User: I have a nanobody modelled against a DUF1330 domain-containing protein from bacteria, and I want to learn what improves it. Here are the two chains, each numbered sequentially from its first residue.

Target: MTALIVIELTVKNGDKLKEYSAQTPAILKKFNGELLIKGKTSQLHDSANLSPAYDTMVVFQFPSKEDASAWYNSPEYQELLGLRDEAMSSTFKLLA

Starting nanobody: EVQLVESGGGLVQAGGSLRLSCVASGISIEDNVTAWYRQPPGNERDWVATIGGSRTYYADSVKGRFTVSRDNAKNTLYLQMNSLEPEDTATYYCWDSKAKIWGQGTLVTVSS

How does this design sit on the target?

Advisor: First, a caution: the structures and binding outcomes discussed here are all computed, and none has been measured. In the model, the nanobody lies mainly across helices of the target. Its CDR2 does much of the work. Binder Tyr57 packs on target Phe31, Asp67 and Ala70 and hydrogen-bonds to Asp67. Binder Arg55 forms salt bridges with target Glu66 and Asp67, while Ser54 hydrogen-bonds to Glu66 through both backbone and side chain. Thr50 packs on Phe31.

Around that core, CDR1 Val33 packs on target Ala70 and Asn73, and CDR3 Ser97 packs on Asn73. Lys100 hydrogen-bonds to Gln78. Framework residues add Tyr37 on Pro75 and Glu76, Trp47 on Lys30, and Arg45 paired with Glu79. Trp95 and Trp102 pack on Pro75. This is the first baseline.

User: The first round makes two substitutions together: Tyr57Asn in CDR2 and Ser97Leu in CDR3. What happens?

Advisor: Predicted binding is weaker, so the baseline is unchanged. Tyr57 had offered an aromatic face to Phe31 and a hydrogen bond to Asp67; Ser97 had packed on Asn73. The model gives no reliable placement for either replacement. Asn is smaller and not aromatic, so it may cover Phe31 less well, but the two changes cannot be separated.

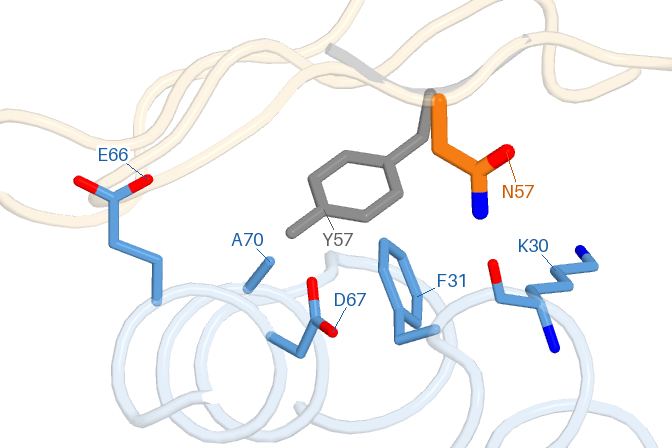
Tyr57 (gray) and its replacement Asn57 (orange), laid onto the starting pose, near target residues Phe31, Glu66, Asp67 and Ala70 (blue). Here and below, any dashes link polar atoms that lie close in one sampled model; the text goes by what most predictions agree on, which may be fewer bonds.

User: Next, Ser54Asn in CDR2 comes with Ser97Tyr in CDR3. Does the pair help?

Advisor: The pair is expected to be a weaker binder, and the baseline stays. Ser54 had held target Glu66 by backbone and side-chain hydrogen bonds, and Ser97 had packed on Asn73. Neither new residue is placed with confidence. Both are bulkier than serine, which may disturb a close fit, though the round cannot say which one matters.

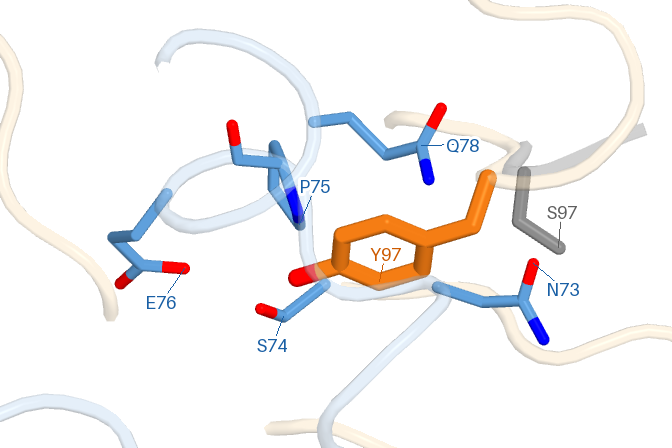
Ser97Tyr, laid onto the starting pose, beside target residues Asn73, Pro75, Glu76 and Gln78.

User: What about Lys100Arg, a single substitution in CDR3?

Advisor: It makes little difference: predicted binding is about the same, and Lys100 is kept. Lysine hydrogen-bonds to target Gln78, and so does arginine. Both are long and positively charged, which probably explains why one can stand in for the other.

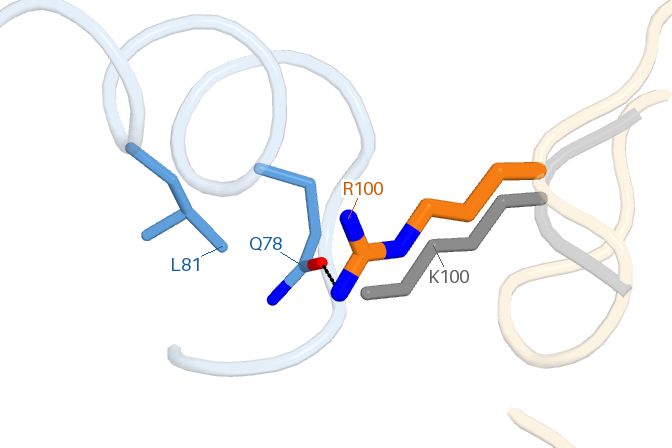
Lys100Arg in CDR3, with target residues Gln78 and Leu81.

User: Now Tyr57Trp, alone, at the CDR2 position that touches Phe31 and Asp67.

Advisor: This variant is predicted to bind much better, and Trp57 joins the baseline. It keeps tyrosine's packing on target Phe31, Asp67 and Ala70 and the hydrogen bond to Asp67, and adds packing on Glu66. Binder Trp47 now reaches Phe31 as well. There is a cost, since Ser54 loses its hydrogen bonds to Glu66. The larger aromatic surface of tryptophan likely outweighs that loss.

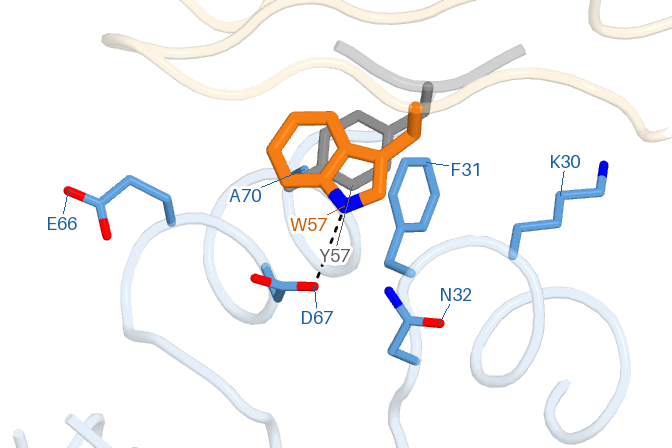
Tyr57Trp, facing target residues Phe31, Glu66, Asp67 and Ala70.

User: With Trp57 in place, the next round tries Arg55Glu in CDR2.

Advisor: That is predicted to destabilize the complex severely, so Arg55 remains. In the baseline it hydrogen-bonds to target Ser64, packs on Glu66 and forms a salt bridge with Asp67. Glu55 has no dependable modelled position. The likely reason is charge: a negative side chain replaces a positive one beside two acidic target residues.

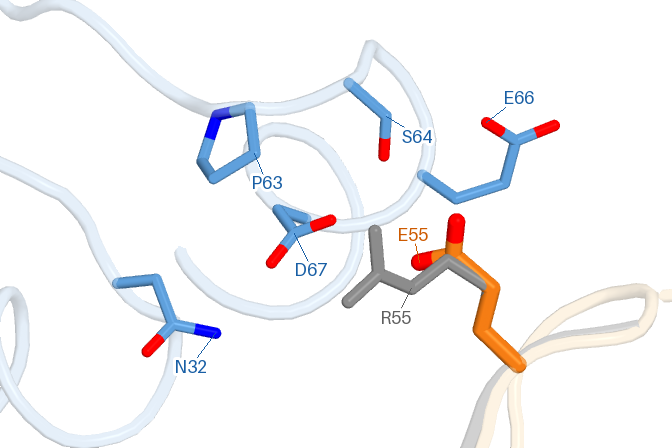
Arg55Glu, laid onto the baseline pose, near target residues Ser64, Glu66 and Asp67.

User: And Arg55Lys, which keeps the positive charge, together with Ser97Phe in CDR3?

Advisor: Predicted binding is far weaker, and both original residues stay. Arg55 had its contacts with Ser64, Glu66 and Asp67; Ser97 had its packing on Asn73. The model does not settle on a position for either newcomer. Lysine can still pair with an acid, so charge alone doesn't account for the drop. Phenylalanine's bulk may contribute, but the pairing leaves that open.

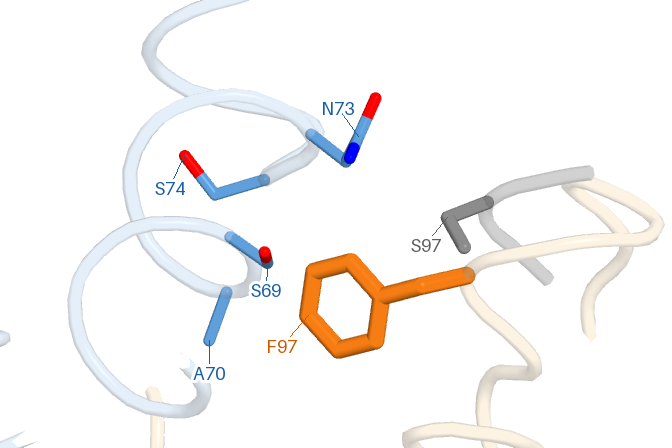
Ser97Phe in CDR3, near target residues Ser69, Ala70 and Asn73.

User: Moving to CDR1, what does Val33Leu do?

Advisor: It is expected to be a much weaker binder, so Val33 is retained. Valine packs on target Ala70 and Asn73, whereas leucine packs on Ser69 and Ala70 and no longer touches Asn73. Losses appear elsewhere too: Thr50 comes away from Phe31, Arg55 from Glu66 and Ser97 from Asn73. One extra carbon is a small change, but it may be enough to shift the way the loops settle.

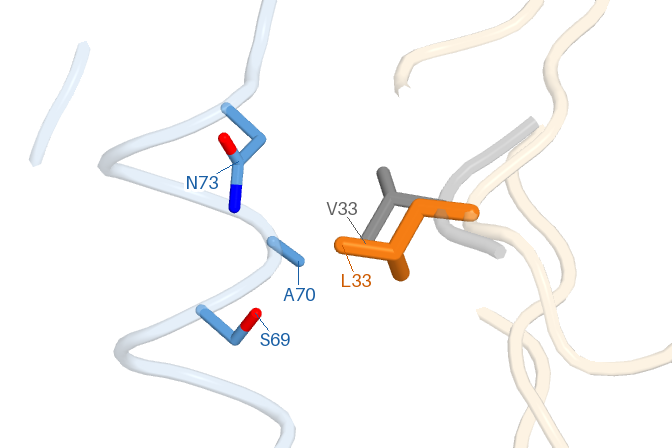
Val33Leu in CDR1, with target residues Ser69, Ala70 and Asn73.

User: Another CDR1 position: Glu30Asp. What does the model say?

Advisor: Predicted binding is essentially unchanged, and Glu30 stays in the baseline. Neither the glutamate nor the aspartate has a steady contact with the target. Both carry a negative charge and differ only in length, so a near-neutral result is unsurprising at a position that sits off the interface.

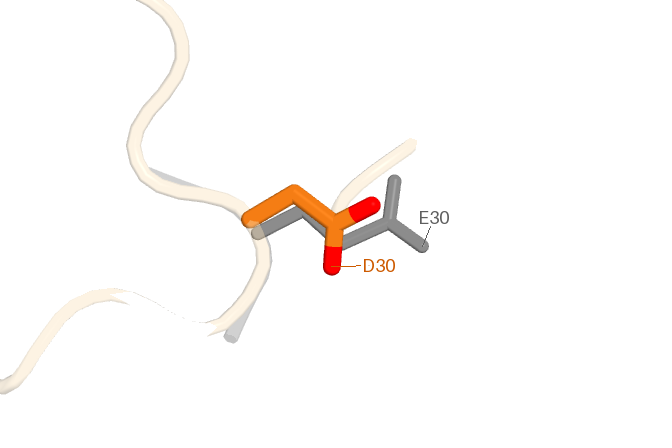
Glu30Asp in CDR1, where no target residue is close enough to be drawn.

User: Val33Glu in CDR1 and Gly53His in CDR2 now arrive together. How do they fare?

Advisor: The double variant is predicted to bind better, so Glu33 and His53 both join Trp57 in the baseline. Val33 only packed on Ala70 and Asn73; Glu33 hydrogen-bonds to target Ser69 and Asn73 and packs on Ser69 and Ala70. Gly53 had no steady contact, while His53 hydrogen-bonds to Glu66 through its backbone.

Ser54 also regains its backbone and side-chain hydrogen bonds to Glu66, and the backbone of Arg55 gains one. Ser97 loses its packing on Asn73. A polar side chain probably suits the polar Ser69 and Asn73, but the improvement belongs to the pair, since neither change is tested alone.

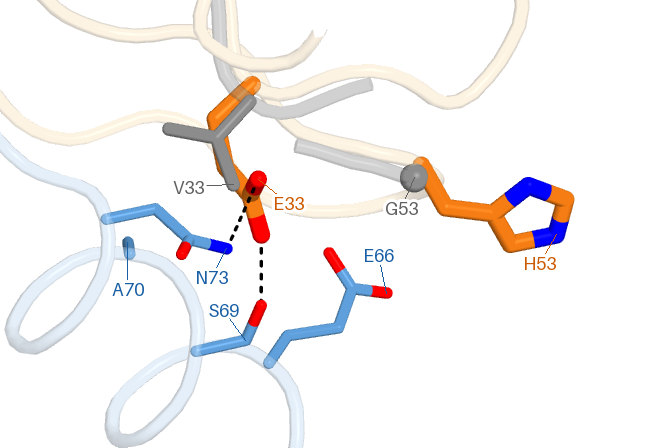
Val33Glu and Gly53His, with target residues Glu66, Ser69, Ala70 and Asn73.

User: On that baseline, Ser54Asp is tried by itself.

Advisor: The complex is predicted to be strongly destabilized, and Ser54 is kept. Serine hydrogen-bonds to target Glu66 with both side chain and backbone; the aspartate cannot be positioned with any confidence. Repulsion is the plausible cause, because this places a second negative charge next to Glu66.

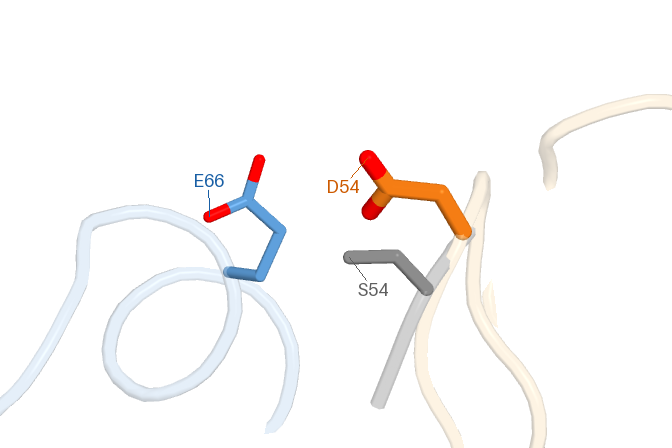
Ser54Asp in CDR2, beside target residue Glu66.

User: What if Glu33Gly in CDR1 is combined with Ser54Ile in CDR2?

Advisor: This one is expected to bind far worse, leaving the baseline as it was. Glu33 had bonded to Ser69 and Asn73, and Ser54 to Glu66. The modelled positions of Gly33 and Ile54 are too uncertain to read. Neither new side chain can form a hydrogen bond, which probably hurts at two polar spots, though their shares are unknown.

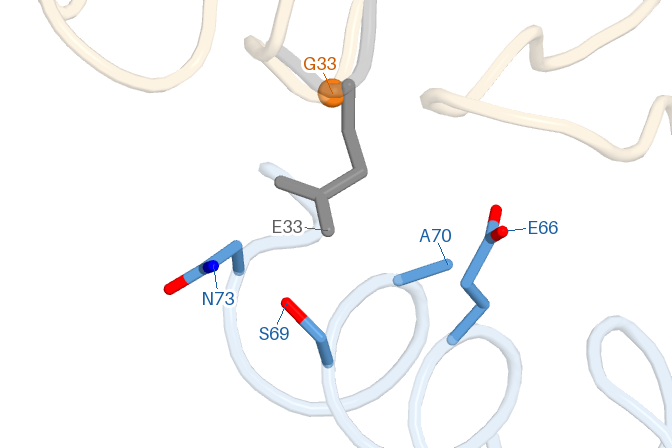
Glu33Gly, laid onto the baseline pose, near target residues Ser69, Ala70 and Asn73.

User: Then Ser54Ala together with Trp57Tyr, both in CDR2?

Advisor: Predicted binding falls sharply, so Ser54 and Trp57 stay. Alanine lacks the hydroxyl with which serine can bond to Glu66, and tyrosine has a smaller aromatic surface than the tryptophan that covers Phe31, Glu66, Asp67 and Ala70. Either could contribute, but no trustworthy contacts are available for the new residues and the effects aren't separated.

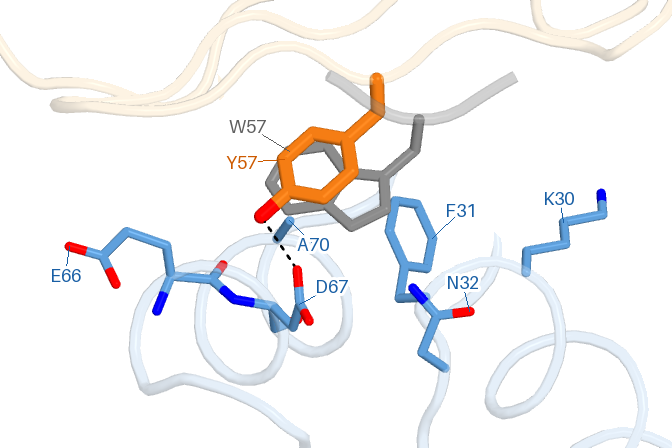
Trp57Tyr in CDR2, with target residues Phe31, Glu66, Asp67 and Ala70.

User: Gly52Asn and Arg55Phe come next, again both in CDR2.

Advisor: The pair is predicted to bind much worse, and it is not adopted. Gly52 makes only marginal contact with target Glu66. Arg55 does more, with a backbone hydrogen bond to Glu66, packing on it, and a salt bridge with Asp67. Phenylalanine has no charge to offer Asp67, a probable part of the loss, but Asn52 may matter too. Neither is confidently placed.

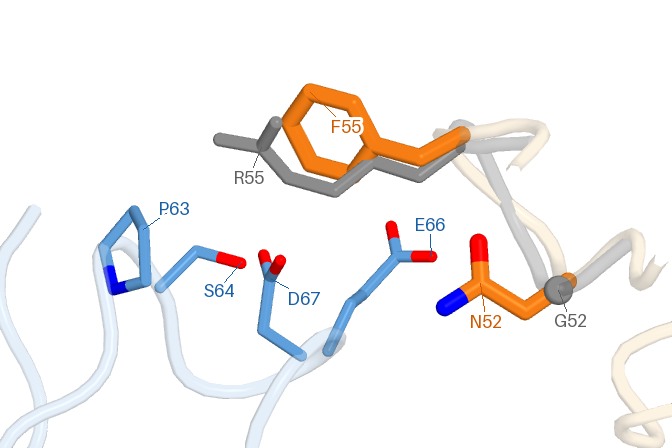
Gly52Asn and Arg55Phe, laid onto the baseline pose, near target residues Ser64, Glu66 and Asp67.

User: How about Arg55Leu with Ser97Gly?

Advisor: A much weaker binder is expected, and the baseline holds. Leucine, like phenylalanine, cannot replace arginine's salt bridge with Asp67, which is the likelier source of trouble. Ser97 by now only grazes Asn73, so glycine has little contact to remove there. Still, the substitutions were made together, and the model places neither one reliably.

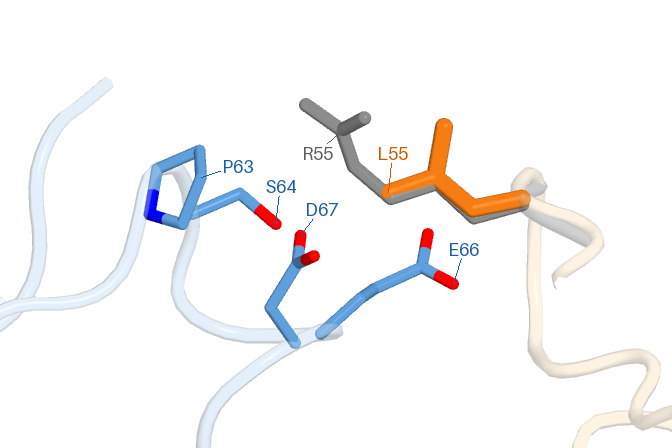
Arg55Leu, laid onto the baseline pose, near target residues Ser64, Glu66 and Asp67.

User: Back in CDR1, Glu33Trp is a single substitution. Does a large aromatic residue work here?

Advisor: No, predicted binding is far weaker, and Glu33 stays. The glutamate hydrogen-bonds to target Ser69 and Asn73 and packs on Ser69 and Ala70. Trp33 has no clear modelled placement. It is much bulkier and has no negative charge, so it probably fits this small, polar patch poorly.

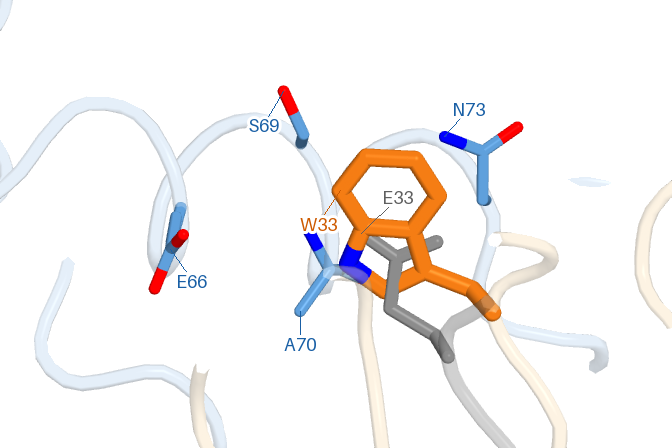
Glu33Trp in CDR1, with target residues Ser69, Ala70 and Asn73.

User: Trp57Met swaps the CDR2 tryptophan for a flexible, greasy side chain. What is the result?

Advisor: It is predicted to destabilize the complex by a large margin, so Trp57 remains. Tryptophan both packs on Phe31, Glu66, Asp67 and Ala70 and hydrogen-bonds to Asp67. Methionine is hydrophobic but not aromatic, and it cannot supply a comparable hydrogen bond. That probably explains the loss, although Met57 itself isn't placed with confidence.

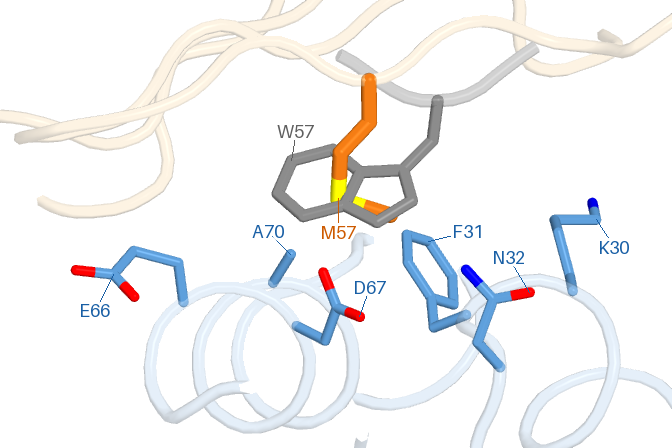
Trp57Met in CDR2, with target residues Phe31, Glu66, Asp67 and Ala70.

User: And Thr50Val, also in CDR2?

Advisor: Predicted binding is much weaker, and Thr50 is retained. Threonine packs on target Phe31; valine's position is unclear. The two are similar in size, and valine should be able to pack on an aromatic ring, so the listed contacts don't explain the size of this drop. Loss of the hydroxyl is the obvious chemical difference, but its role is unknown.

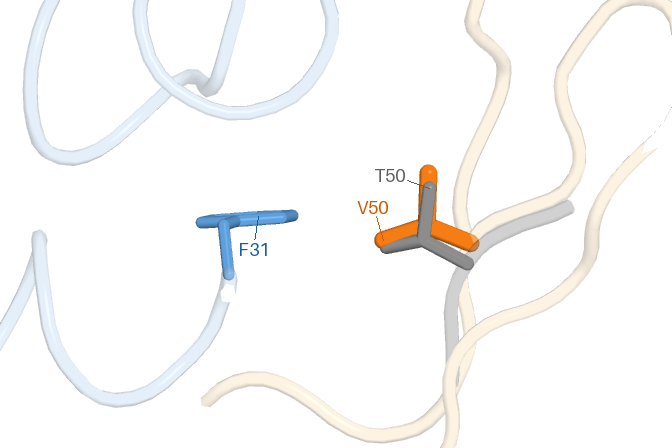
Thr50Val in CDR2, beside target residue Phe31.

User: Ser54Leu and Ser97Asn are tried together next.

Advisor: They are expected to bind far worse, so both serines stay. Leucine cannot make the side-chain hydrogen bond that Ser54 gives Glu66, and its bulk is greasy where the target is charged; that is a reasonable suspect. Asn97 replaces a residue that only skims Asn73. Neither has a dependable position, and the round does not divide the blame.

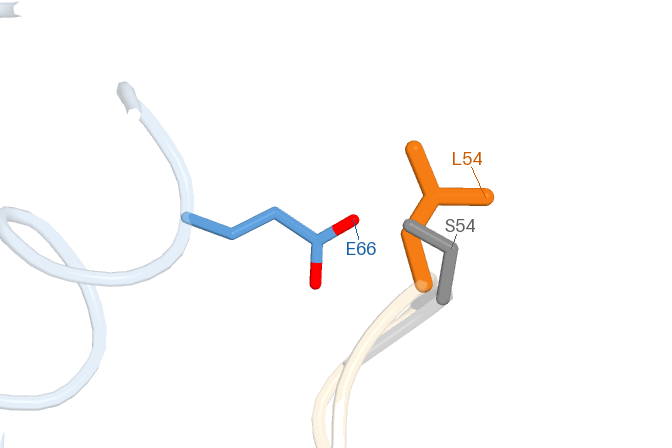
Ser54Leu, laid onto the baseline pose, beside target residue Glu66.

User: What about Thr50Ser with His53Phe?

Advisor: Predicted binding drops steeply here as well, and the baseline keeps Thr50 and His53. Thr50 packs on Phe31, and serine is smaller, so it may cover that ring less well. His53 reaches Glu66 through its backbone, a bond that phenylalanine could in principle also make, so the contacts leave its part unexplained. Neither replacement is confidently modelled.

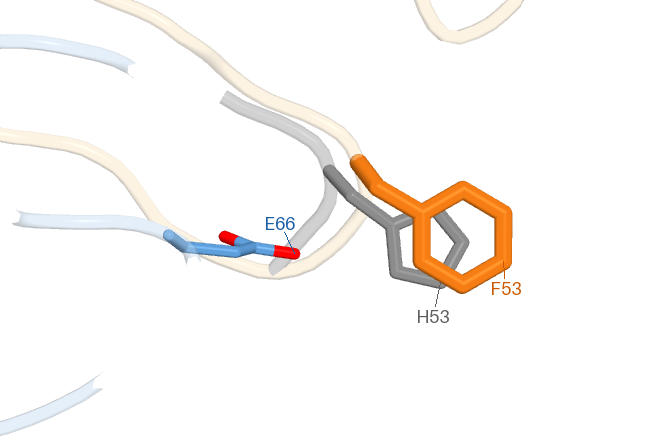
His53Phe in CDR2, beside target residue Glu66.

User: Which design comes out best overall, and what does it carry?

Advisor: The best is the baseline with Tyr57Trp, Val33Glu and Gly53His, predicted to bind much better than the start. Confidence in its modelled interface is only moderate.

Best design: EVQLVESGGGLVQAGGSLRLSCVASGISIEDNETAWYRQPPGNERDWVATIGHSRTWYADSVKGRFTVSRDNAKNTLYLQMNSLEPEDTATYYCWDSKAKIWGQGTLVTVSS

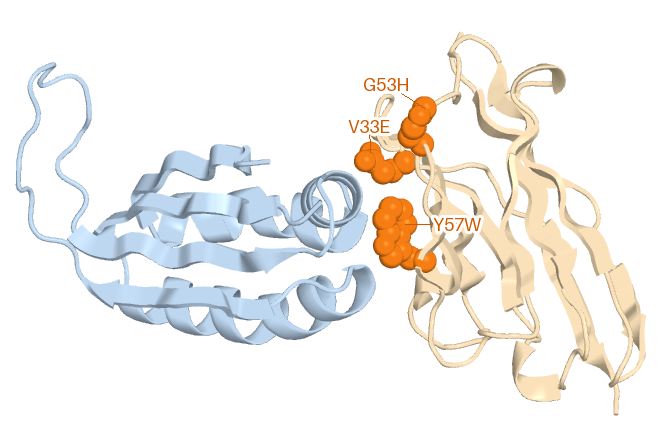
The whole final complex, with the target in pale blue, the nanobody in pale orange and the side chains that differ from the start as orange spheres.

User: So what does this target want from a binder?

Advisor: The predictions favor a broad aromatic residue at binder position 57, over target Phe31 and Ala70 and close to Asp67. Trp surpasses Tyr there, and Met does far worse on its own. Beside it, position 55 favors Arg, facing the acidic Glu66 and Asp67. Glu is clearly disfavored; Lys, Phe and Leu also fare badly, but only alongside other changes.

Position 54 favors small, polar Ser against Glu66. Asp fails alone, while Asn, Ala, Ile and Leu fail only in pairs. Position 33 favors Glu near Ser69 and Asn73, with the caveat that it arrived with His53. Leu was much worse than Val there, and Trp much worse than Glu. Thr50 is best left alone: Val is predicted to be much worse, for reasons the contacts don't show.

Position 100 accepts Lys or Arg near Gln78, and position 30 tolerates either acid. Position 97 changed only in company, so it teaches little by itself. Tyr37, Trp47, Trp95 and Trp102 also line the modelled interface but were never varied. Overall, the predictions advise against adding negative charge beside Glu66 and Asp67, shrinking the aromatic surface over Phe31, or putting bulk against Ser69 and Asn73.